The starting design is an antibody Fv with no settled position on its target: the prediction cannot place it with any confidence. That target is endoribonuclease YbeY from Chloroflexota, or possibly one domain of it.

Target sequence: MTPRVDVRSTRSKPAHDADIYLYTRAAYRARGQTALVRRAAHAALAQGRHLPTPVALTIRLADDAELRALNRQYRVTDAPTDVLSFGGEGYRDGQPSDADHAPAYLGDIAISMERCAAQAKRYGHPVEDELALLVIHGVLHLLGYDHHTPARRRRMWQAQDRAFALLGRPNPLQPDQFHD

Starting design: VH: EVQLVESGAEVKKPGASVKVSCKASGYTFFPFHLHWVRQAPGQRLEWMGWIRLDIGLTKYSQKFQDRVTITRDTSASTAYMELSSLRSEDTAIYYCARGGPARATSRGSRPPEPLAYWGQGTLVTVSS VL: QSALTQPASVSGSPGQSITISCTGTSSDIGLSSYISWFQQHPGKAPKLMLYDVSKRPSGVSSRFSGSKSGNTASLTISGLQAEDEADYYCSSSRGNYTYVFGGGTKLTVL

Every structure and outcome here is computed, with nothing measured in a lab. Binder residues carry a VH or VL label, and unlabelled ones belong to YbeY. Numbering runs sequentially along each chain rather than following an antibody scheme.

## Mutant 1: VH 109 and VL 97

VH p.Ser109Gly + VL p.Tyr97Phe removes a side chain from CDR-H3 and a hydroxyl from CDR-L3, where the original contacts are unknown. In this binder, the pair greatly boosts predicted binding and becomes the working design.

The Fv now has a defined position, yet VH Gly109 only grazes Tyr74 and VL Phe97 makes no lasting contact. Glycine may let CDR-H3 bend into a better shape, but neither substitution can be credited alone.

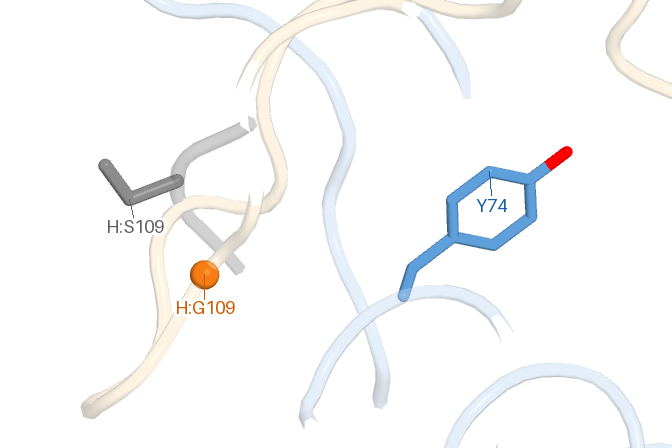
VH p.Ser109Gly beside target Tyr74, with the old binder overlaid on the new pose, the old side chain gray, the new residue orange and the target blue. Each close-up shows one of several predicted models, with close polar atoms joined by dashes; some don't hold up in repeat predictions, and the text doesn't count them.

## Mutant 2: VL 95

VL p.Gly95Ala adds a methyl group at a CDR-L3 position with no consistent target contact. It is expected to weaken binding sharply and is dropped.

The Fv can no longer be placed reliably. Contacts do not explain this, though the loop may need a backbone shape that favors glycine.

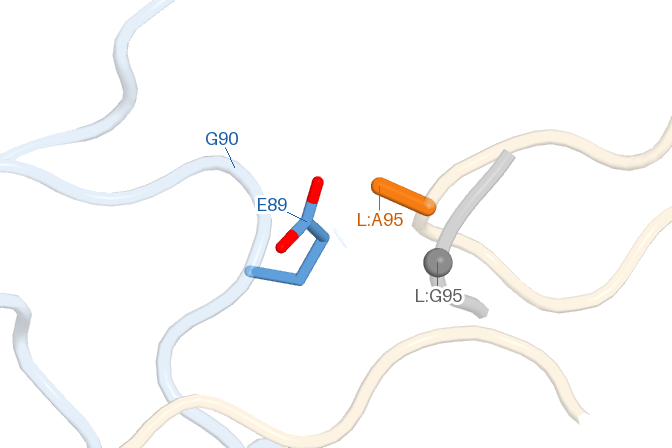
VL p.Gly95Ala with target Glu89 and Gly90.

## Mutant 3: VH 57

VH p.Leu57Phe replaces a CDR-H2 leucine that rests against Tyr105. Applied to this binder, it is predicted to be beneficial for binding, and it joins the working design.

The phenylalanine keeps Tyr105 and also reaches Tyr21 and Ala56 on the target's strands, while VH His33 and VH Trp50 settle against Tyr105. A broad aromatic ring probably covers this largely hydrophobic patch better than leucine does.

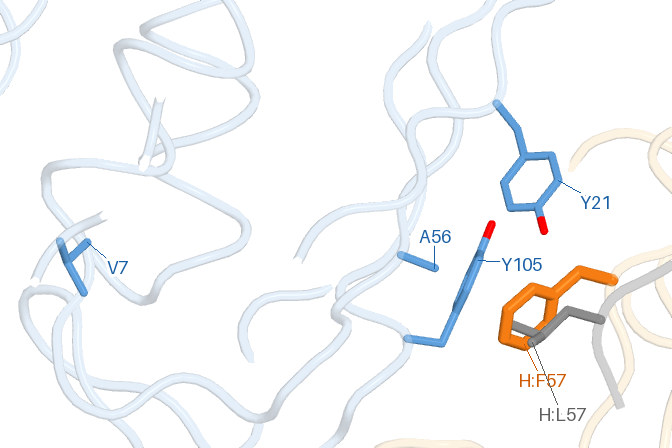
VH p.Leu57Phe with target Val7, Tyr21, Ala56 and Tyr105.

## Mutant 4: VH 101 and 106

VH p.Pro101Leu + VH p.Ser106Asn changes CDR-H3 twice. The proline lies against Tyr74 and Phe86, and the serine touches and hydrogen-bonds to Arg75. In this binder, the pair greatly reduces predicted binding and is set aside.

VH Leu101 keeps only Tyr74, and VH Asn106 bonds to Thr81 instead. The Fv shifts, pulling VH Phe30 off Thr58 and Ala110, and VH His33 off Tyr105. Either substitution could be responsible.

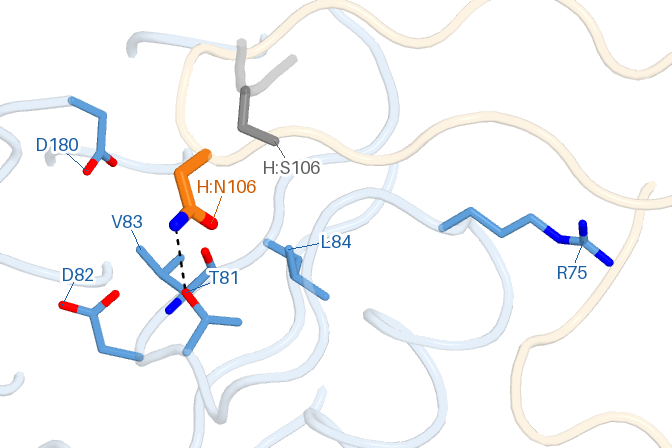
VH p.Ser106Asn with target residues including Arg75 and Thr81.

## Mutant 5: VH 31

VH p.Pro31Phe puts a large ring in place of a CDR-H1 proline nestled against Phe86 and Asp108. It is expected to weaken binding severely, so the proline stays.

No dependable arrangement of the complex emerges. Phenylalanine may be too bulky here, or the loop may rely on proline's restricted backbone.

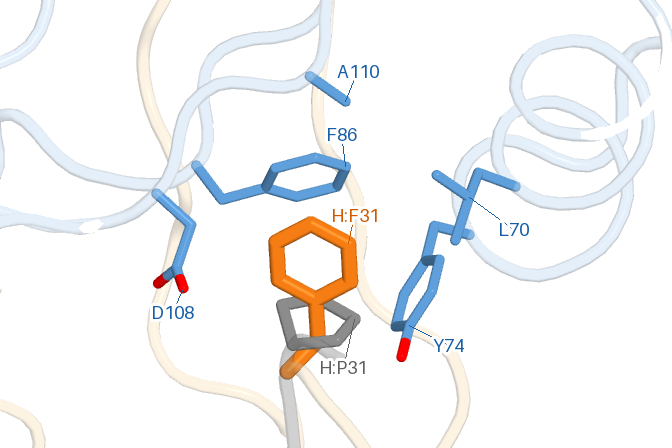
VH p.Pro31Phe with target Leu70, Tyr74, Phe86, Asp108 and Ala110.

## Mutant 6: VH 101

VH p.Pro101Phe changes only the CDR-H3 proline that meets Tyr74 and Phe86. It is predicted to be highly detrimental to binding and is not kept.

The Fv loses its defined position. Aromatic neighbors do not guarantee room for another ring, and both replacements of this proline are consistent with a need for something compact and rigid.

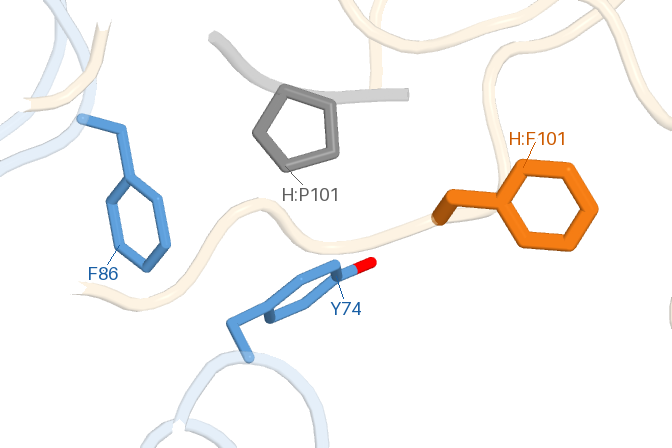
VH p.Pro101Phe overlaid on the earlier design's pose, with target Tyr74 and Phe86.

## Mutant 7: VH 103

VH p.Arg103Phe replaces a CDR-H3 arginine whose backbone hydrogen-bonds to that of Gly87. In this binder, it reduces modelled binding substantially, and the arginine remains.

The new ring lies on Leu84 and Phe86, but the backbone bond is gone. The shifted Fv gains contacts with Tyr23, while VH Pro101 leaves Tyr74, and VH Ala102 and VH Ala104 leave Phe86. Accommodating the ring seems to displace the rest of the loop.

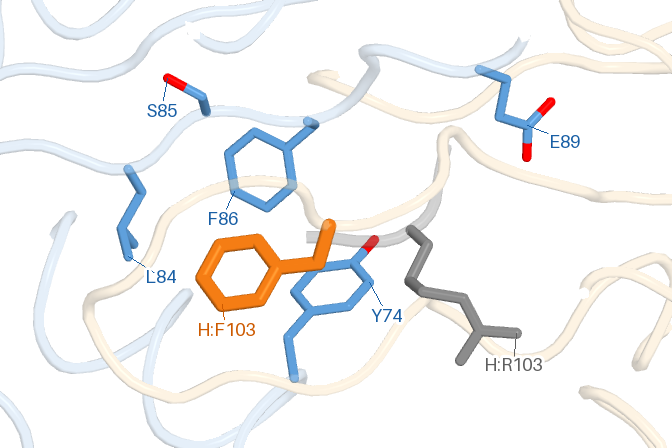
VH p.Arg103Phe with target Tyr74, Leu84, Ser85, Phe86 and Glu89.

## Mutant 8: VH 31

VH p.Pro31Leu swaps the proline against Phe86 and Asp108 for a hydrophobic residue smaller than phenylalanine. It is expected to weaken binding greatly and is discarded.

Leucine keeps both partners and adds Tyr74, but the Fv moves. VH Phe30 loses Thr58 and Ala110, and VH His33 loses Tyr105, although CDR-H2 gains contacts. Proline's likely value lies in positioning its neighbors.

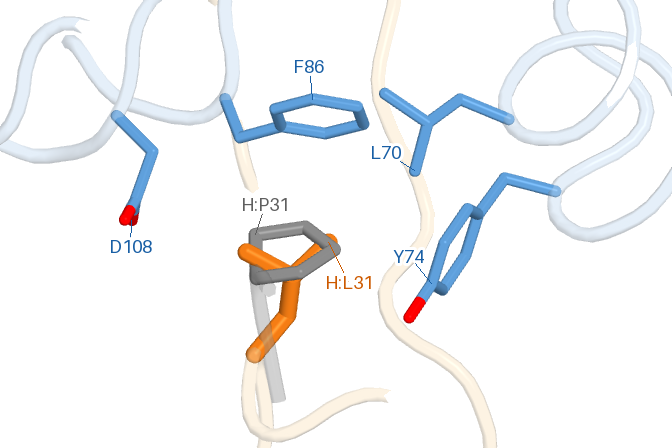
VH p.Pro31Leu with target Leu70, Tyr74, Phe86 and Asp108.

## Mutant 9: VH 109

VH p.Gly109Met adds a long side chain where glycine just brushes Tyr74 and Arg75. Applied to this binder, it is predicted to be detrimental to binding, so glycine is retained.

In a shifted complex, methionine skims Gly87, Gly88, Glu89 and His141. Some contacts form elsewhere, but VH Arg103 loses its backbone bond to Gly87 and VH Ala102 leaves Phe86. The added bulk may reshape CDR-H3.

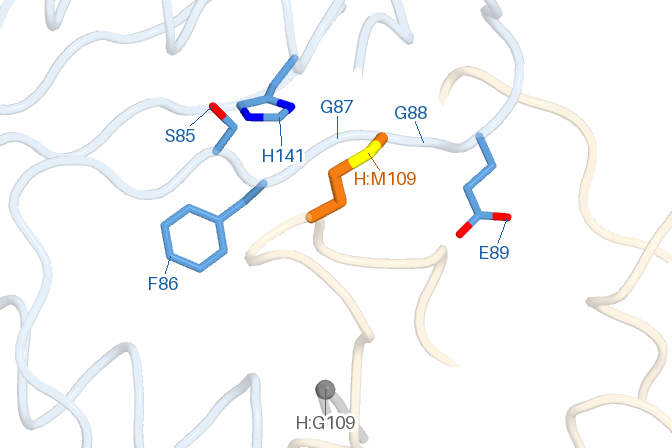
VH p.Gly109Met with target Ser85 through Glu89 and His141, the old binder overlaid on the new pose.

## Mutant 10: VH 30

VH p.Phe30Leu shrinks a CDR-H1 residue that touches Thr58, Arg60, Leu70, Asp108 and Ala110. In this binder, predicted binding falls steeply, and the phenylalanine stays.

The prediction finds no convincing placement. Leucine probably lacks the reach and flat face needed to span this site between the target's strands and a helix.

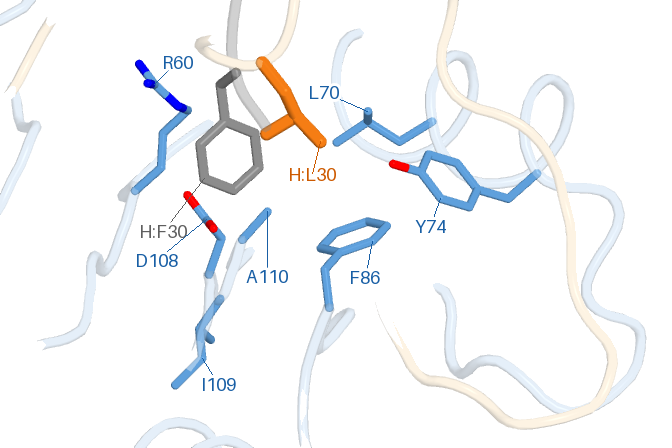
VH p.Phe30Leu with target residues including Arg60, Leu70, Asp108 and Ala110.

## Mutant 11: VH 31 and 105

VH p.Pro31Phe + VH p.Thr105Val replaces the proline on Phe86 and Asp108 along with a CDR-H3 threonine. That threonine hydrogen-bonds to the Ser85 backbone through both its own backbone and its hydroxyl, and also touches Gly87 and His141. The pair is expected to weaken binding markedly and is dropped.

The Fv has no clear position. Valine lacks the bonding hydroxyl, but VH p.Pro31Phe is so damaging alone that valine's effect cannot be read.

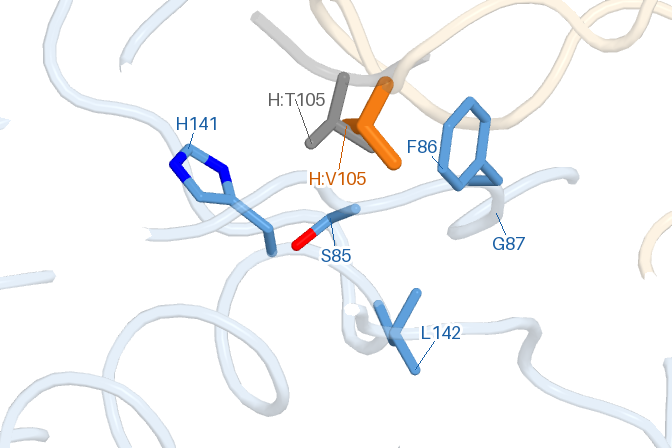
VH p.Thr105Val with target Ser85, Phe86, Gly87, His141 and Leu142.

## Mutant 12: VH 31 and VL 97

VH p.Pro31Phe + VL p.Phe97Tyr changes the proline contacting Phe86 and Asp108 and restores tyrosine at a position without a stable target partner. The combination is predicted to be strongly detrimental to binding and is not adopted.

Placement is again uncertain. The tyrosine does not rescue the proline substitution, and its own effect remains unknown.

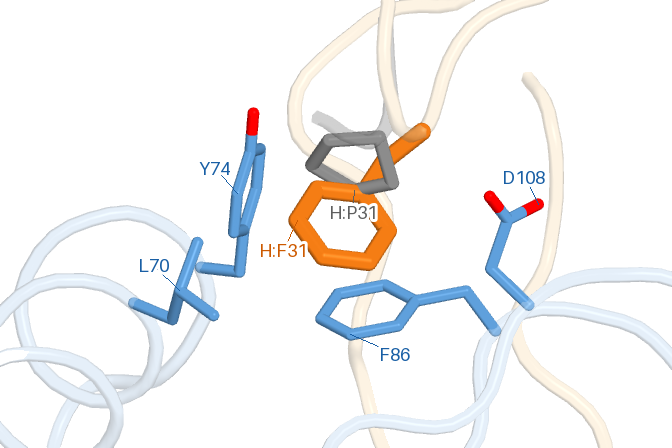
VH p.Pro31Phe with target Leu70, Tyr74, Phe86 and Asp108.

## Mutant 13: VH 31 and 109

VH p.Pro31Phe + VH p.Gly109Ser replaces the same proline and returns serine to where glycine lightly meets Tyr74 and Arg75. In this binder, the pair greatly reduces computed binding, leaving the working design unchanged.

VH Phe31 touches Leu70, Tyr74, Phe86 and Asp108, and VH Ser109 hydrogen-bonds to Gly87 and Glu89. However, the Fv shifts and VH Phe30 loses Thr58, Asp108 and Ala110. The new ring may crowd its neighbor out.

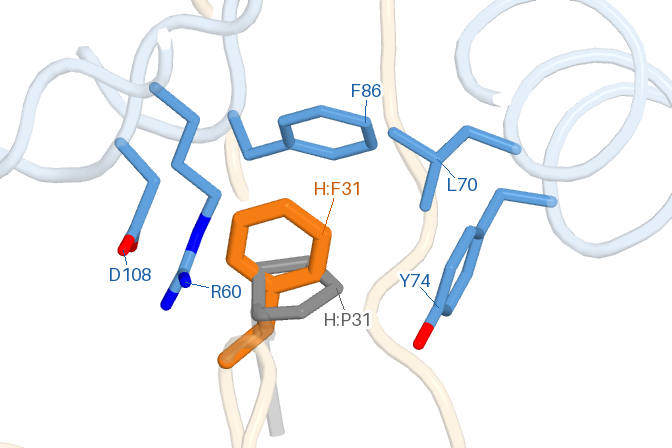
VH p.Pro31Phe with target Arg60, Leu70, Tyr74, Phe86 and Asp108.

## Mutant 14: VL 96

VL p.Asn96Ser shortens a CDR-L3 residue that leans on Pro103 and hydrogen-bonds to the Tyr105 backbone. It is expected to leave binding about as is, and the working design keeps asparagine.

Serine holds neither contact, which suggests that these interactions with a target loop contribute little.

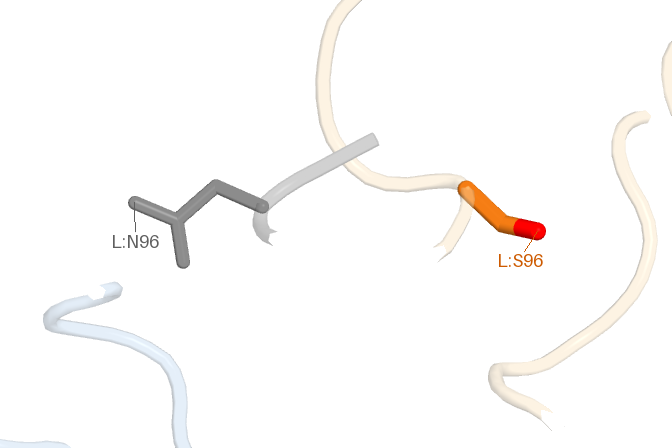
VL p.Asn96Ser, with the old binder overlaid on the new pose and no target residue near enough to draw.

## What YbeY asks of a binder

The best design is mutant 3, carrying VH p.Leu57Phe + VH p.Ser109Gly + VL p.Tyr97Phe. It is predicted to bind far better than the start, with moderate confidence in its interface.

Final design: VH: EVQLVESGAEVKKPGASVKVSCKASGYTFFPFHLHWVRQAPGQRLEWMGWIRLDIGFTKYSQKFQDRVTITRDTSASTAYMELSSLRSEDTAIYYCARGGPARATSRGGRPPEPLAYWGQGTLVTVSS VL: QSALTQPASVSGSPGQSITISCTGTSSDIGLSSYISWFQQHPGKAPKLMLYDVSKRPSGVSSRFSGSKSGNTASLTISGLQAEDEADYYCSSSRGNFTYVFGGGTKLTVL

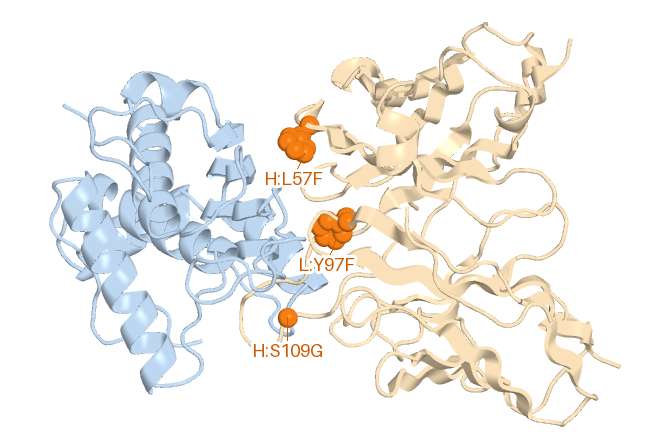
The final complex, with the target pale blue, the binder pale orange and side chains that differ from the start as orange spheres.

The predictions favor an interface led by VH, with aromatic rings in particular places: VH Phe30 over Thr58, Leu70 and Ala110, and VH Phe57 across Tyr21, Ala56 and Tyr105. Around Phe86, they favor compact prolines at VH 31 and VH 101.

In the preferred arrangement, VH Arg103 and VH Thr105 bond to the target backbone at Gly87 and Ser85, and VH Arg52, never varied, forms a salt bridge with Asp108. Glycine is favored at VH 109 and VL 95 despite little or no contact, while VL 96 tolerates serine.

The predictions argue against enlarging those prolines and glycines, shrinking VH Phe30 or placing a ring at VH 103. A new local contact appears to be a poor trade when it unseats CDR-H1 or CDR-H3.